# Fitting a minibinder to a Hymenobacter outer membrane efflux protein

The starting design is a helical minibinder of 73 residues that lays its second and third helices against a helical stretch of its target, an outer membrane efflux protein from Hymenobacter.

Target sequence: MKKIYVAALLLAGFMAPSAAQAGNGDESLKSRAAVLTRRMSETTKLDEGQYLKVKQLNLRMLGEVADIKARYNGTPALDEQLSQVQMRYEWDLAAILWPRQMAAYTQSKLNVTAFNGR

Starting design: SLEELVKVIMKLLREAGFSPEIIRYFERRLRSLIARIEEDEDDDDDDDDAMEQLQAQLAIIASFIAQKLAQQQ

Predicted structure:
């Protein structure tokens, strides 16, 4: 069973309604990264320095996901490539967050994973 | 030693079937962190933070390995 939908959680659960309309280039990714970062800040209580670092990381992650989807959509490699993006993201996130904040992130992820990852 | 630990971890990742790209990503960052710990510039912040960060990052790798193995049954 190759249910690696934890990566899809990072994408689908955090789209802003206004970001859905843009759909092109840097502006759309920046808007989605900002929305994602605000939601994570509510969950993990980011300070200002962490907020900036996490926002930059989220922008990178969203760009990597978009690139992977453009290159691998409809192929067997898609899930593996998305899993790698998620692993790199979580590795770098753990270096920014304090352990309590990382635990809060993980708990939020597990709640959605239990819904999706039977 | 920390170098021996990194070698064991990289071997475990290869045996679990992780791609060379993600293994190299983890290895580079682990070695950079270890170099910071071993060079010890006598900055009080560096000693505790670097070792604590290493422990956190090792826990993340262990989590990735456990997830990969569970997918294989």
């Amino acid at each position: 069973m190759k249910k690696i939908y934890v990566a899809a959680l990072l994408l689908a659960g955090f789209m802003a309604p206004s970001a859905a309309q843009a759909g092109n280039g840097d502006e759309s990714l920046k808007s989605r990264a900002a929305v994602l970062t605000r939601r994570m800040s509510e969950t993990t209580k980011l300070d200002e320095g962490q907020y900036l670092k996490v926002k930059q990381l989220n922008l990178r992650m969203l760009g990597e996901v978009a690139d992977i989807k453009a290159r691998y959509n409809g192929t067997p490699a898609l899930d593996e490539q998305l899993s790698q993006v998620q692993m790199r993201y979580e590795w770098d996130l753990a270096a920014i967050l304090w352990p309590r904040q990382m635990a809060a992130y993980t708990q939020s992820k597990l709640n959605v994973t239990a819904f999706n990852g039977r | 030693s920390l170098e021996e630990l990194v070698k064991v971890i990289m071997k475990l990742l290869r045996e679990a079937g992780f791609s060379p790209e993600i293994i190299r990503y983890f290895e580079r960052r682990l070695r950079s962190l270890i170099a910071r710990i071993e060079e010890d510039e006598d900055d009080d912040d560096d000693d505790d933070d670097a070792m604590e960060q290493l422990q956190a990052q090792l826990a993340i790798i262990a989590s990735f390995i456990a997830q990969k193995l569970a997918q294989q049954q």

Binder residues Y25, F26, R29, L30, Q57, I60 and I61 gather around target W91, while binder F18, I22 and F64 rest against target M87. Salt bridges join binder R29 to target D92 and binder K68 to target E80. All structures and changes in binding described here come from computation, not experiment.

Each mutant is made from the running best, initially the starting design, and compared with it. Replacements are always in the binder, and target residues are marked as such.

## Helix 2 and its neighbours

What happens when I22E, I60Y and Q71Y are made together?

Prediction: The mutant is predicted to bind far worse. Beforehand, I22 lies against target M87 and R88, I60 meets target W91 and A94, and Q71 grazes target K3. Afterwards the binder cannot be placed reliably. A charge or a bulky ring may disturb the nonpolar packing, but no single replacement can be blamed.

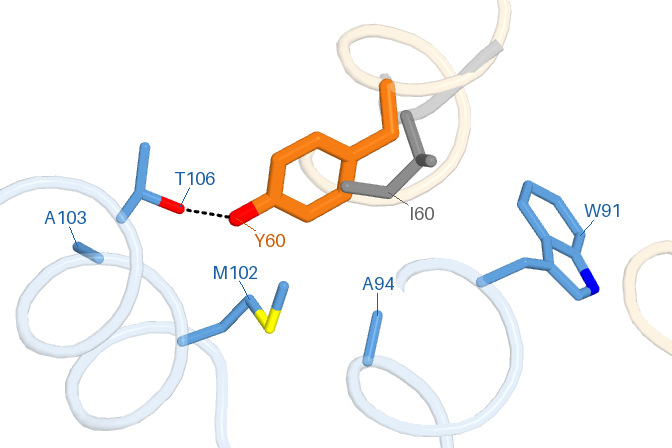
I60Y, with the old side chain in gray, the new one in orange, and target W91, A94, M102, A103 and T106 in blue. These views use one predicted model apiece and draw its polar contacts as dashes; only those that persist from model to model count as bonds in the text.

What does Y25Q do on its own?

Prediction: Predicted affinity is much lower. The tyrosine leans on target R88 and W91 and hydrogen-bonds to target D92, whereas with glutamine no dependable binding arrangement emerges. A polar amide probably offers too little nonpolar surface here.

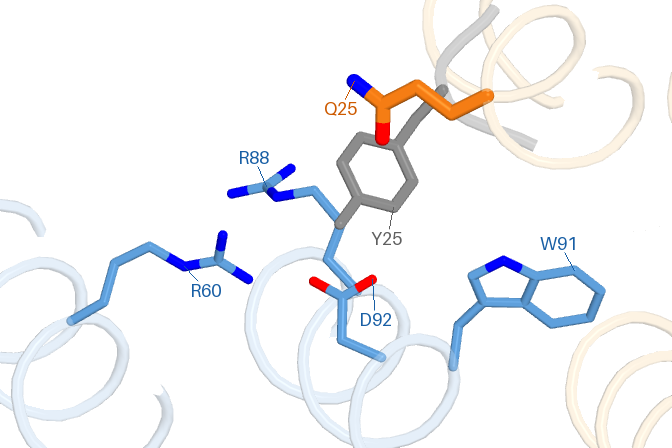
Y25Q beside target R60, R88, W91 and D92.

How does the design respond to I22V?

Prediction: This replacement is predicted to be strongly deleterious. Valine is just a methyl group smaller than the isoleucine that touches target M87 and R88, yet the binder's position becomes uncertain. That packing may matter among these particular neighbours, though the contacts do not explain so large an effect.

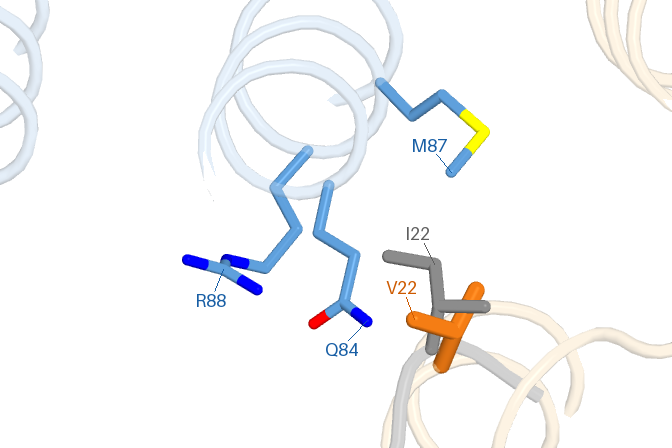
I22V with target Q84, M87 and R88.

## Helix 3 and the loop beside target M87

What comes of combining F18Y, R29K, E52A and Q53K?

Prediction: The combination is predicted to bind better and becomes the running best. Where Q53 only brushes target A95, K53 hydrogen-bonds to that residue's backbone and lies along target W98. Lysine suits such a site, with a hydrocarbon stem for the ring and an amine for the carbonyl.

K29 keeps the contact with target W91 and the salt bridge to target D92, without arginine's close approach to the like-charged target R60. Y18 still meets target M87, and A52 still skims target P99. Elsewhere, F26, D49 and I60 gain target R88, W98 and E90 respectively, while S19 loses its hydrogen bond to target Q84 and I22 leaves target R88. The credit belongs to the set as a whole.

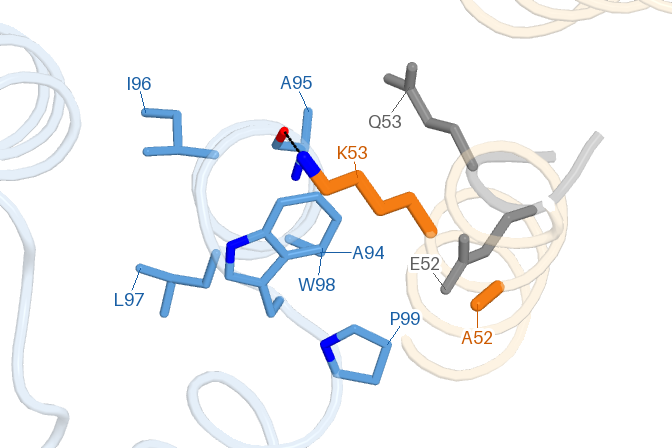
Q53K and E52A along target residues A94 to P99.

Does I61L make a difference?

Prediction: Predicted affinity is higher, and L61 is carried forward. Both isomers sit against target M87 and W91, so the contacts alone do not explain the gain. Leucine branches farther from the backbone, which may suit this hydrophobic patch or the binder's own helix.

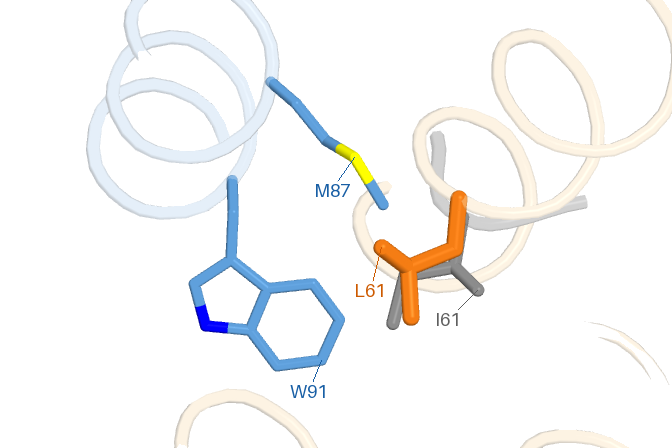
I61L next to target M87 and W91.

How do Y18E, K53L and Q67D fare together?

Prediction: They are predicted to be highly deleterious. In the running best, Y18 covers target M87, K53 engages target A95 and W98, and Q67 scarcely reaches target K3. The mutant has no trustworthy placement. Glutamate is plausibly a poor partner for methionine, and leucine's side chain cannot donate a hydrogen bond.

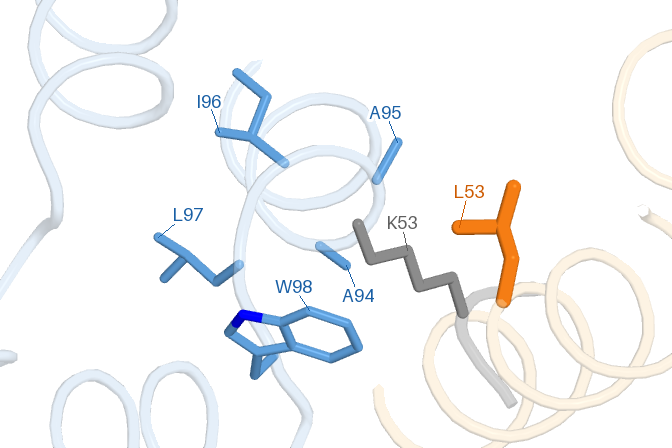
K53L with target residues A94 to W98.

What about I22R, D49S and I60L?

Prediction: Far worse binding is predicted. The old side chains meet the target at Q84 (from I22), W98 (from D49), and E90 and M102 (from I60), but the new complex is too uncertain to read. Arginine might be repelled by nearby target R88, although its effect is not isolated.

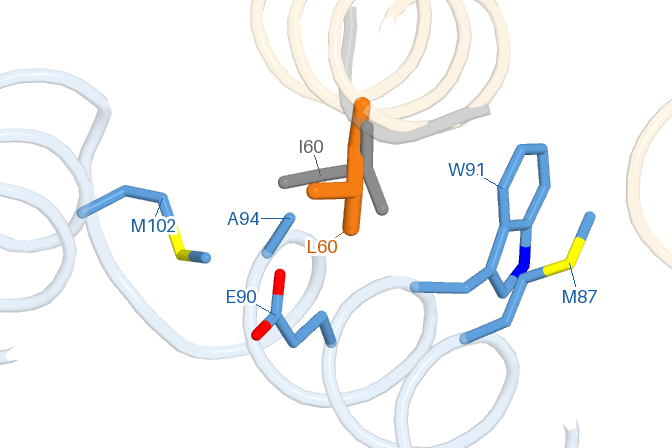
I60L laid onto the earlier design's pose, with target M87, E90, W91, A94 and M102.

Where do Y18N, K53Q and L61I lead?

Prediction: They lead to much lower predicted affinity. Y18 and L61 both touch target M87, L61 also meets target W91, and K53 holds target A95 and W98. The mutant settles into no clear position. It reverses two replacements carried forward earlier and swaps a ring for a small amide, any of which could contribute.

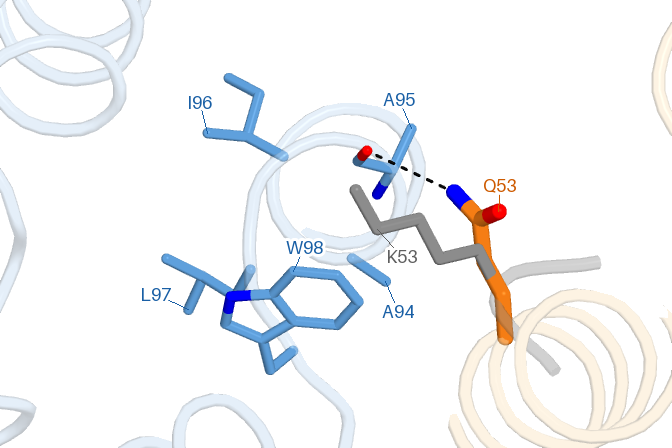
K53Q near target residues A94 to W98.

What is the effect of Y18Q, Y25M and F64A?

Prediction: This mutant is predicted to bind much worse. It gives up the rings that lie on target M87 (Y18), target R88 (Y25) and target Q86, M87 and E90 (F64), and no reliable complex results. Uncovering target M87 is a plausible cause, but the replacements cannot be judged separately.

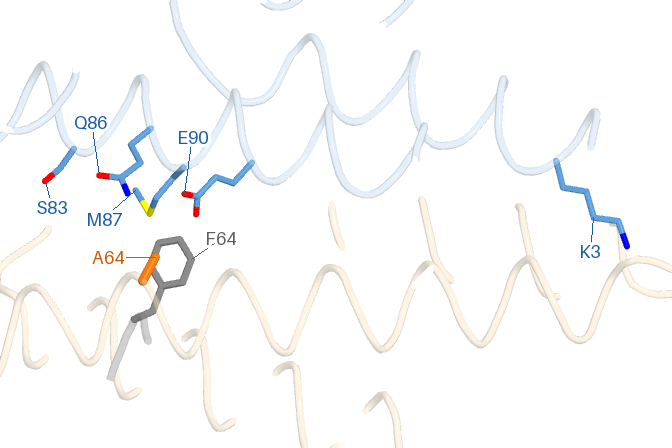
F64A among target K3, S83, Q86, M87 and E90.

What follows from L13M, D49E and A56S?

Prediction: The set is predicted to be beneficial, and all three join the running best. M13, like the leucine, only grazes target M87. E49 keeps the contact with target W98, and S56 adds a faint touch on target P99 to one on target A94. Glutamate's longer stem may fit the tryptophan better, but such small shifts do not clearly account for the gain.

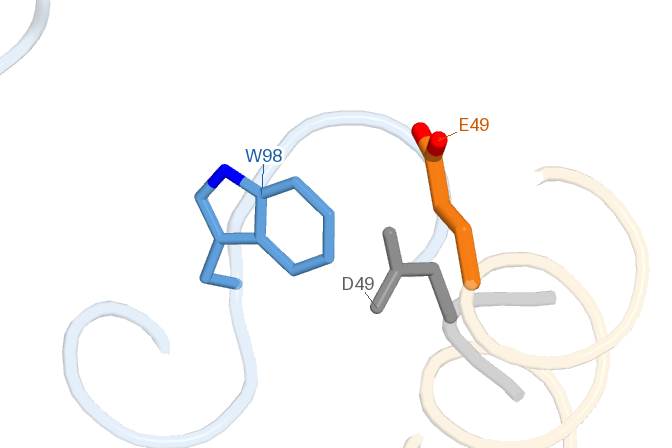
D49E beside target W98.

## Around target W91

How does I60Y behave alone?

Prediction: Predicted affinity is far lower. I60 rests on target E90 and M102. Tyrosine leaves target E90, lies against target M102 and T106, and hydrogen-bonds to both, the former through its backbone. I22 regains target R88, but L33 loses its contact with target W91. The large ring may push the binder off its seat, at a cost the new hydrogen bonds do not repay.

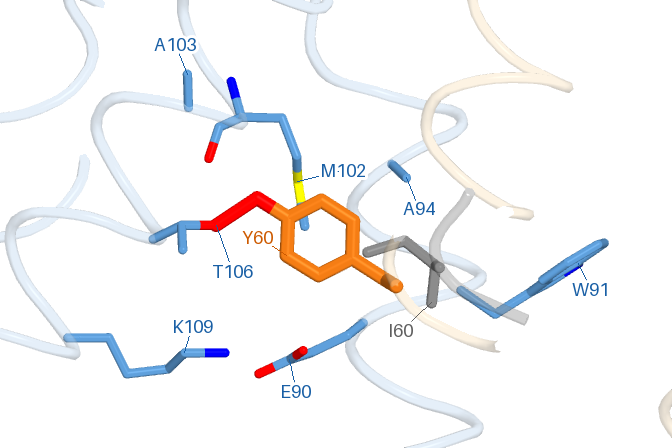
I60Y with target E90, W91, A94, M102, A103, T106 and K109.

What does L30R change?

Prediction: The mutant is predicted to bind worse. Arginine still touches target W91, and target D92 regains a hydrogen bond from Y25 and a salt bridge from K29, both absent in the running best. Putting a charge into the nonpolar cluster around the tryptophan probably outweighs those gains.

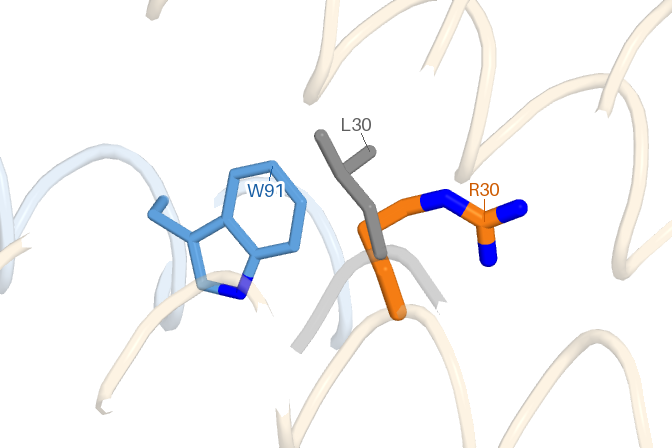
L30R against target W91.

How do I22N, F26L and S56I work out?

Prediction: Together they are predicted to be strongly deleterious. N22 trades packing against target Q84 for hydrogen bonds to target Q84 and R88, also leaning on the latter, and I56 sits more firmly on target P99. L26 retains target M87 and W91 but not R88. Meanwhile L33 parts from target W91 and K53 from target W98, suggesting that the new polar contacts poorly replace coverage of the tryptophans.

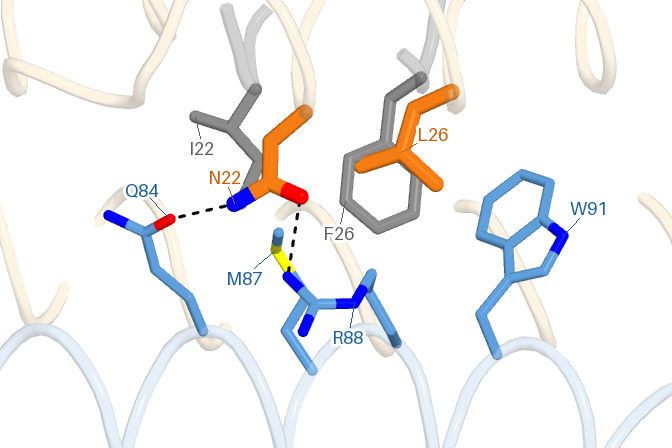
F26L and I22N with target Q84, M87, R88 and W91.

And F26I by itself?

Prediction: It is predicted to bind far worse. Phenylalanine spans target M87, R88 and W91, whereas isoleucine reaches only the tryptophan. I22 picks up target M87, but L33 loses target W91. This single replacement suggests that the position needs the reach and flat face of a ring.

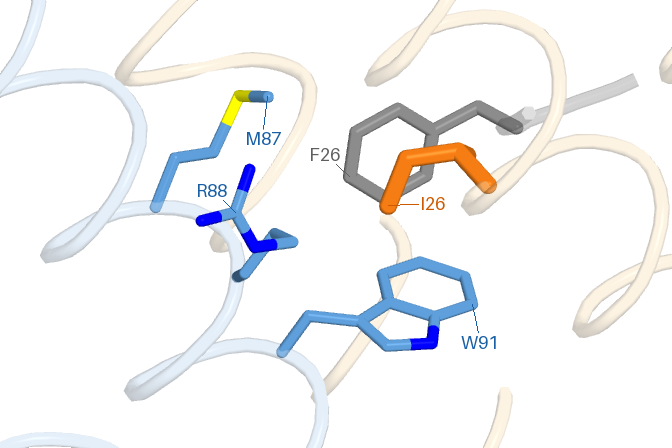
F26I facing target M87, R88 and W91.

## Along the target surface from E80 to P99

What happens with A52L, K53D and Q57F?

Prediction: Much lower affinity is predicted. In the running best, A52 touches target P99, while K53 and Q57 hydrogen-bond to the target backbone at A95 and W91 respectively. The mutant cannot be positioned with any certainty. Neither aspartate nor phenylalanine has a side chain that can donate those bonds, which may be part of the reason.

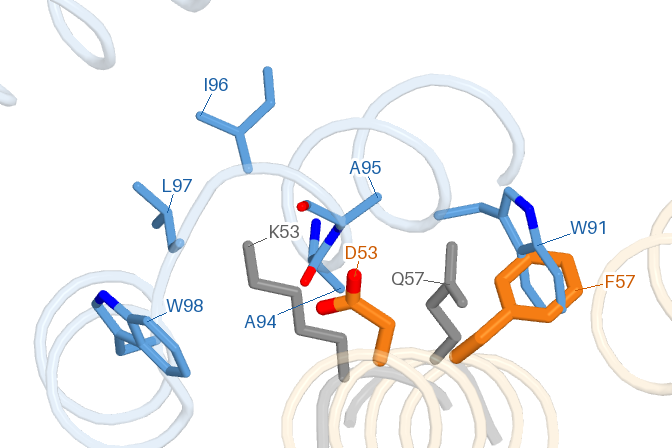
Q57F and K53D laid onto the earlier design's pose, with target W91 and A94 to W98.

What do Y18I, I22N, Y25A and Q71G do as a group?

Prediction: The group is predicted to be highly deleterious. I18 and A25 lose the tyrosines' hold on target M87 and R88, N22 hydrogen-bonds to target Q84 in place of packing, and position 71 has no lasting contact either way. K29 regains its bridge to target D92, and F64 and K68 reach target S83, but F64 leaves target Q86 and K53 leaves target W98. The lost packing seems to outweigh the polar gains.

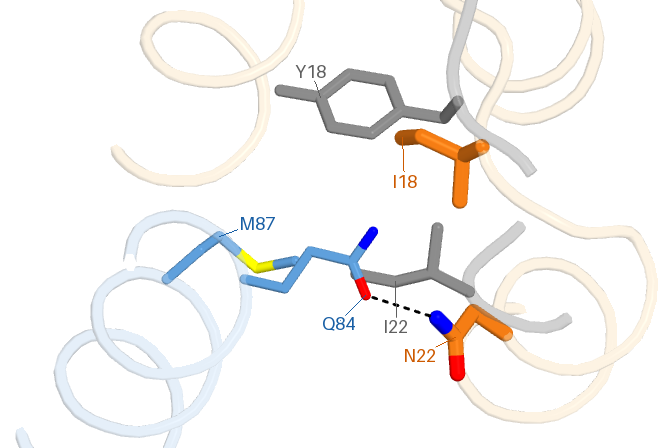
I22N and Y18I near target Q84 and M87.

How does the interface take L33G, L61I and F64L?

Prediction: The mutant is predicted to bind much worse. G33 no longer reaches target W91, and K68 loses its salt bridge to target E80. Yet L64 keeps the ring's partners, target Q86, M87 and E90, while I61 keeps target W91 and, along with M13, gains target M87. Glycine may loosen helix 2, and the same partners need not mean an equally close fit.

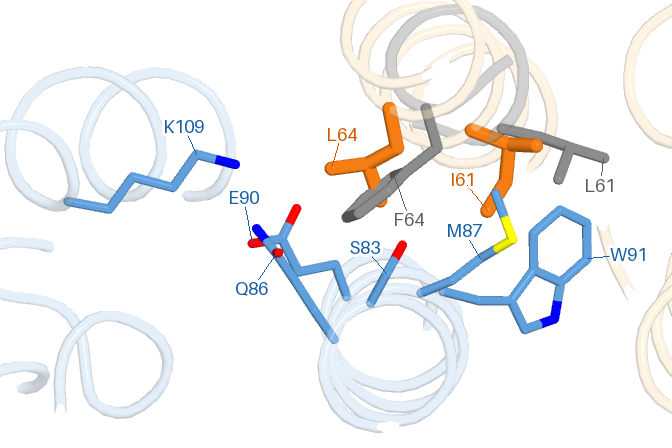
F64L and L61I with target S83, Q86, M87, E90, W91 and K109.

What is the result of I22V, Y25M and I60V?

Prediction: Predicted affinity is higher, and all three replacements are kept. Where I22 presses on target Q84, V22 only brushes target Q84 and M87. M25 preserves the contact with target R88, presumably through its long nonpolar side chain, and V60 keeps target E90 while releasing target M102. The contacts do not explain the improvement. I22V alone is predicted to be strongly deleterious in the starting design, so its effect appears to depend on the surrounding sequence.

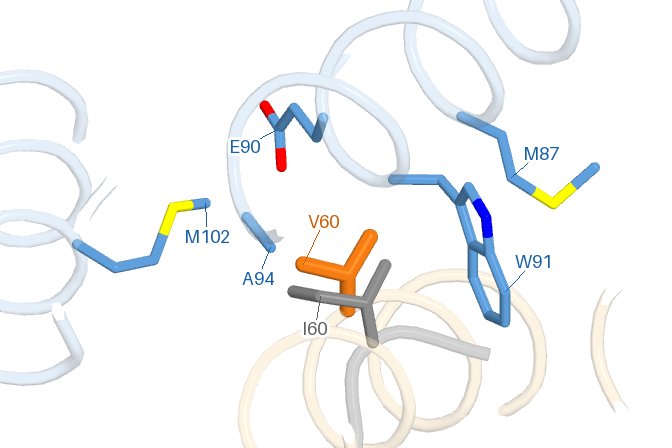
I60V with target M87, E90, W91, A94 and M102.

## The whole interface

This last mutant is the overall best and is predicted to bind far better than the starting design. It carries L13M, F18Y, I22V, Y25M, R29K, D49E, E52A, Q53K, A56S, I60V and I61L, and its interface is modelled with confidence.

Final design: SLEELVKVIMKLMREAGYSPEVIRMFERKLRSLIARIEEDEDDDDDDDEAMAKLQSQLAVLASFIAQKLAQQQ

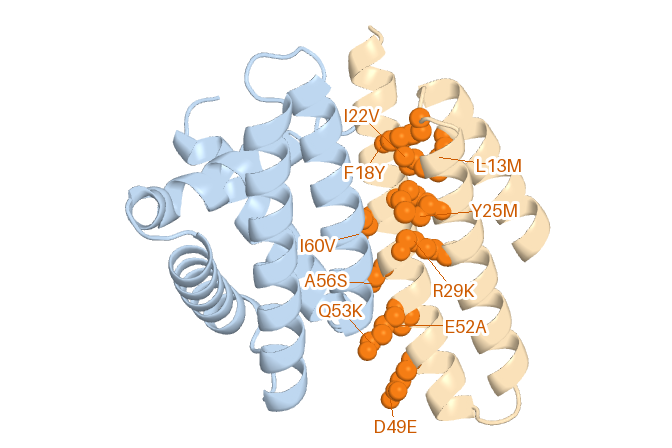
The final complex, with the target in pale blue, the binder in pale orange and side chains that differ from the start as orange spheres.

What does this target want from a binder?

The predictions favor a largely nonpolar cover over target M87 and W91, with aromatic rings at binder positions 18, 26 and 64 and leucines at 30, 33 and 61. Single replacements support F26, L30 and L61 most directly. Position 25 appears to need a sizeable, mostly nonpolar side chain, tyrosine or methionine, against target R88. Position 60 suits a compact isoleucine or valine beside target E90.

Around this core, the favored designs have K53 and Q57 hydrogen-bonding to the target backbone, K29 beside target W91, E49 and K53 along target W98, a small A52 at target P99, and K68 paired with target E80. Evidence for these comes from combined replacements or modelled contacts alone.

The predictions disfavor a charge at position 30, a bulky ring at 60, glutamine at 25 and loss of the ring at 26. Combinations that put charged side chains or amides at 18 or 22, or that remove K53, are also predicted to bind far worse. In these models, extra hydrogen bonds and salt bridges do not make up for disturbed packing around target M87, W91 and W98.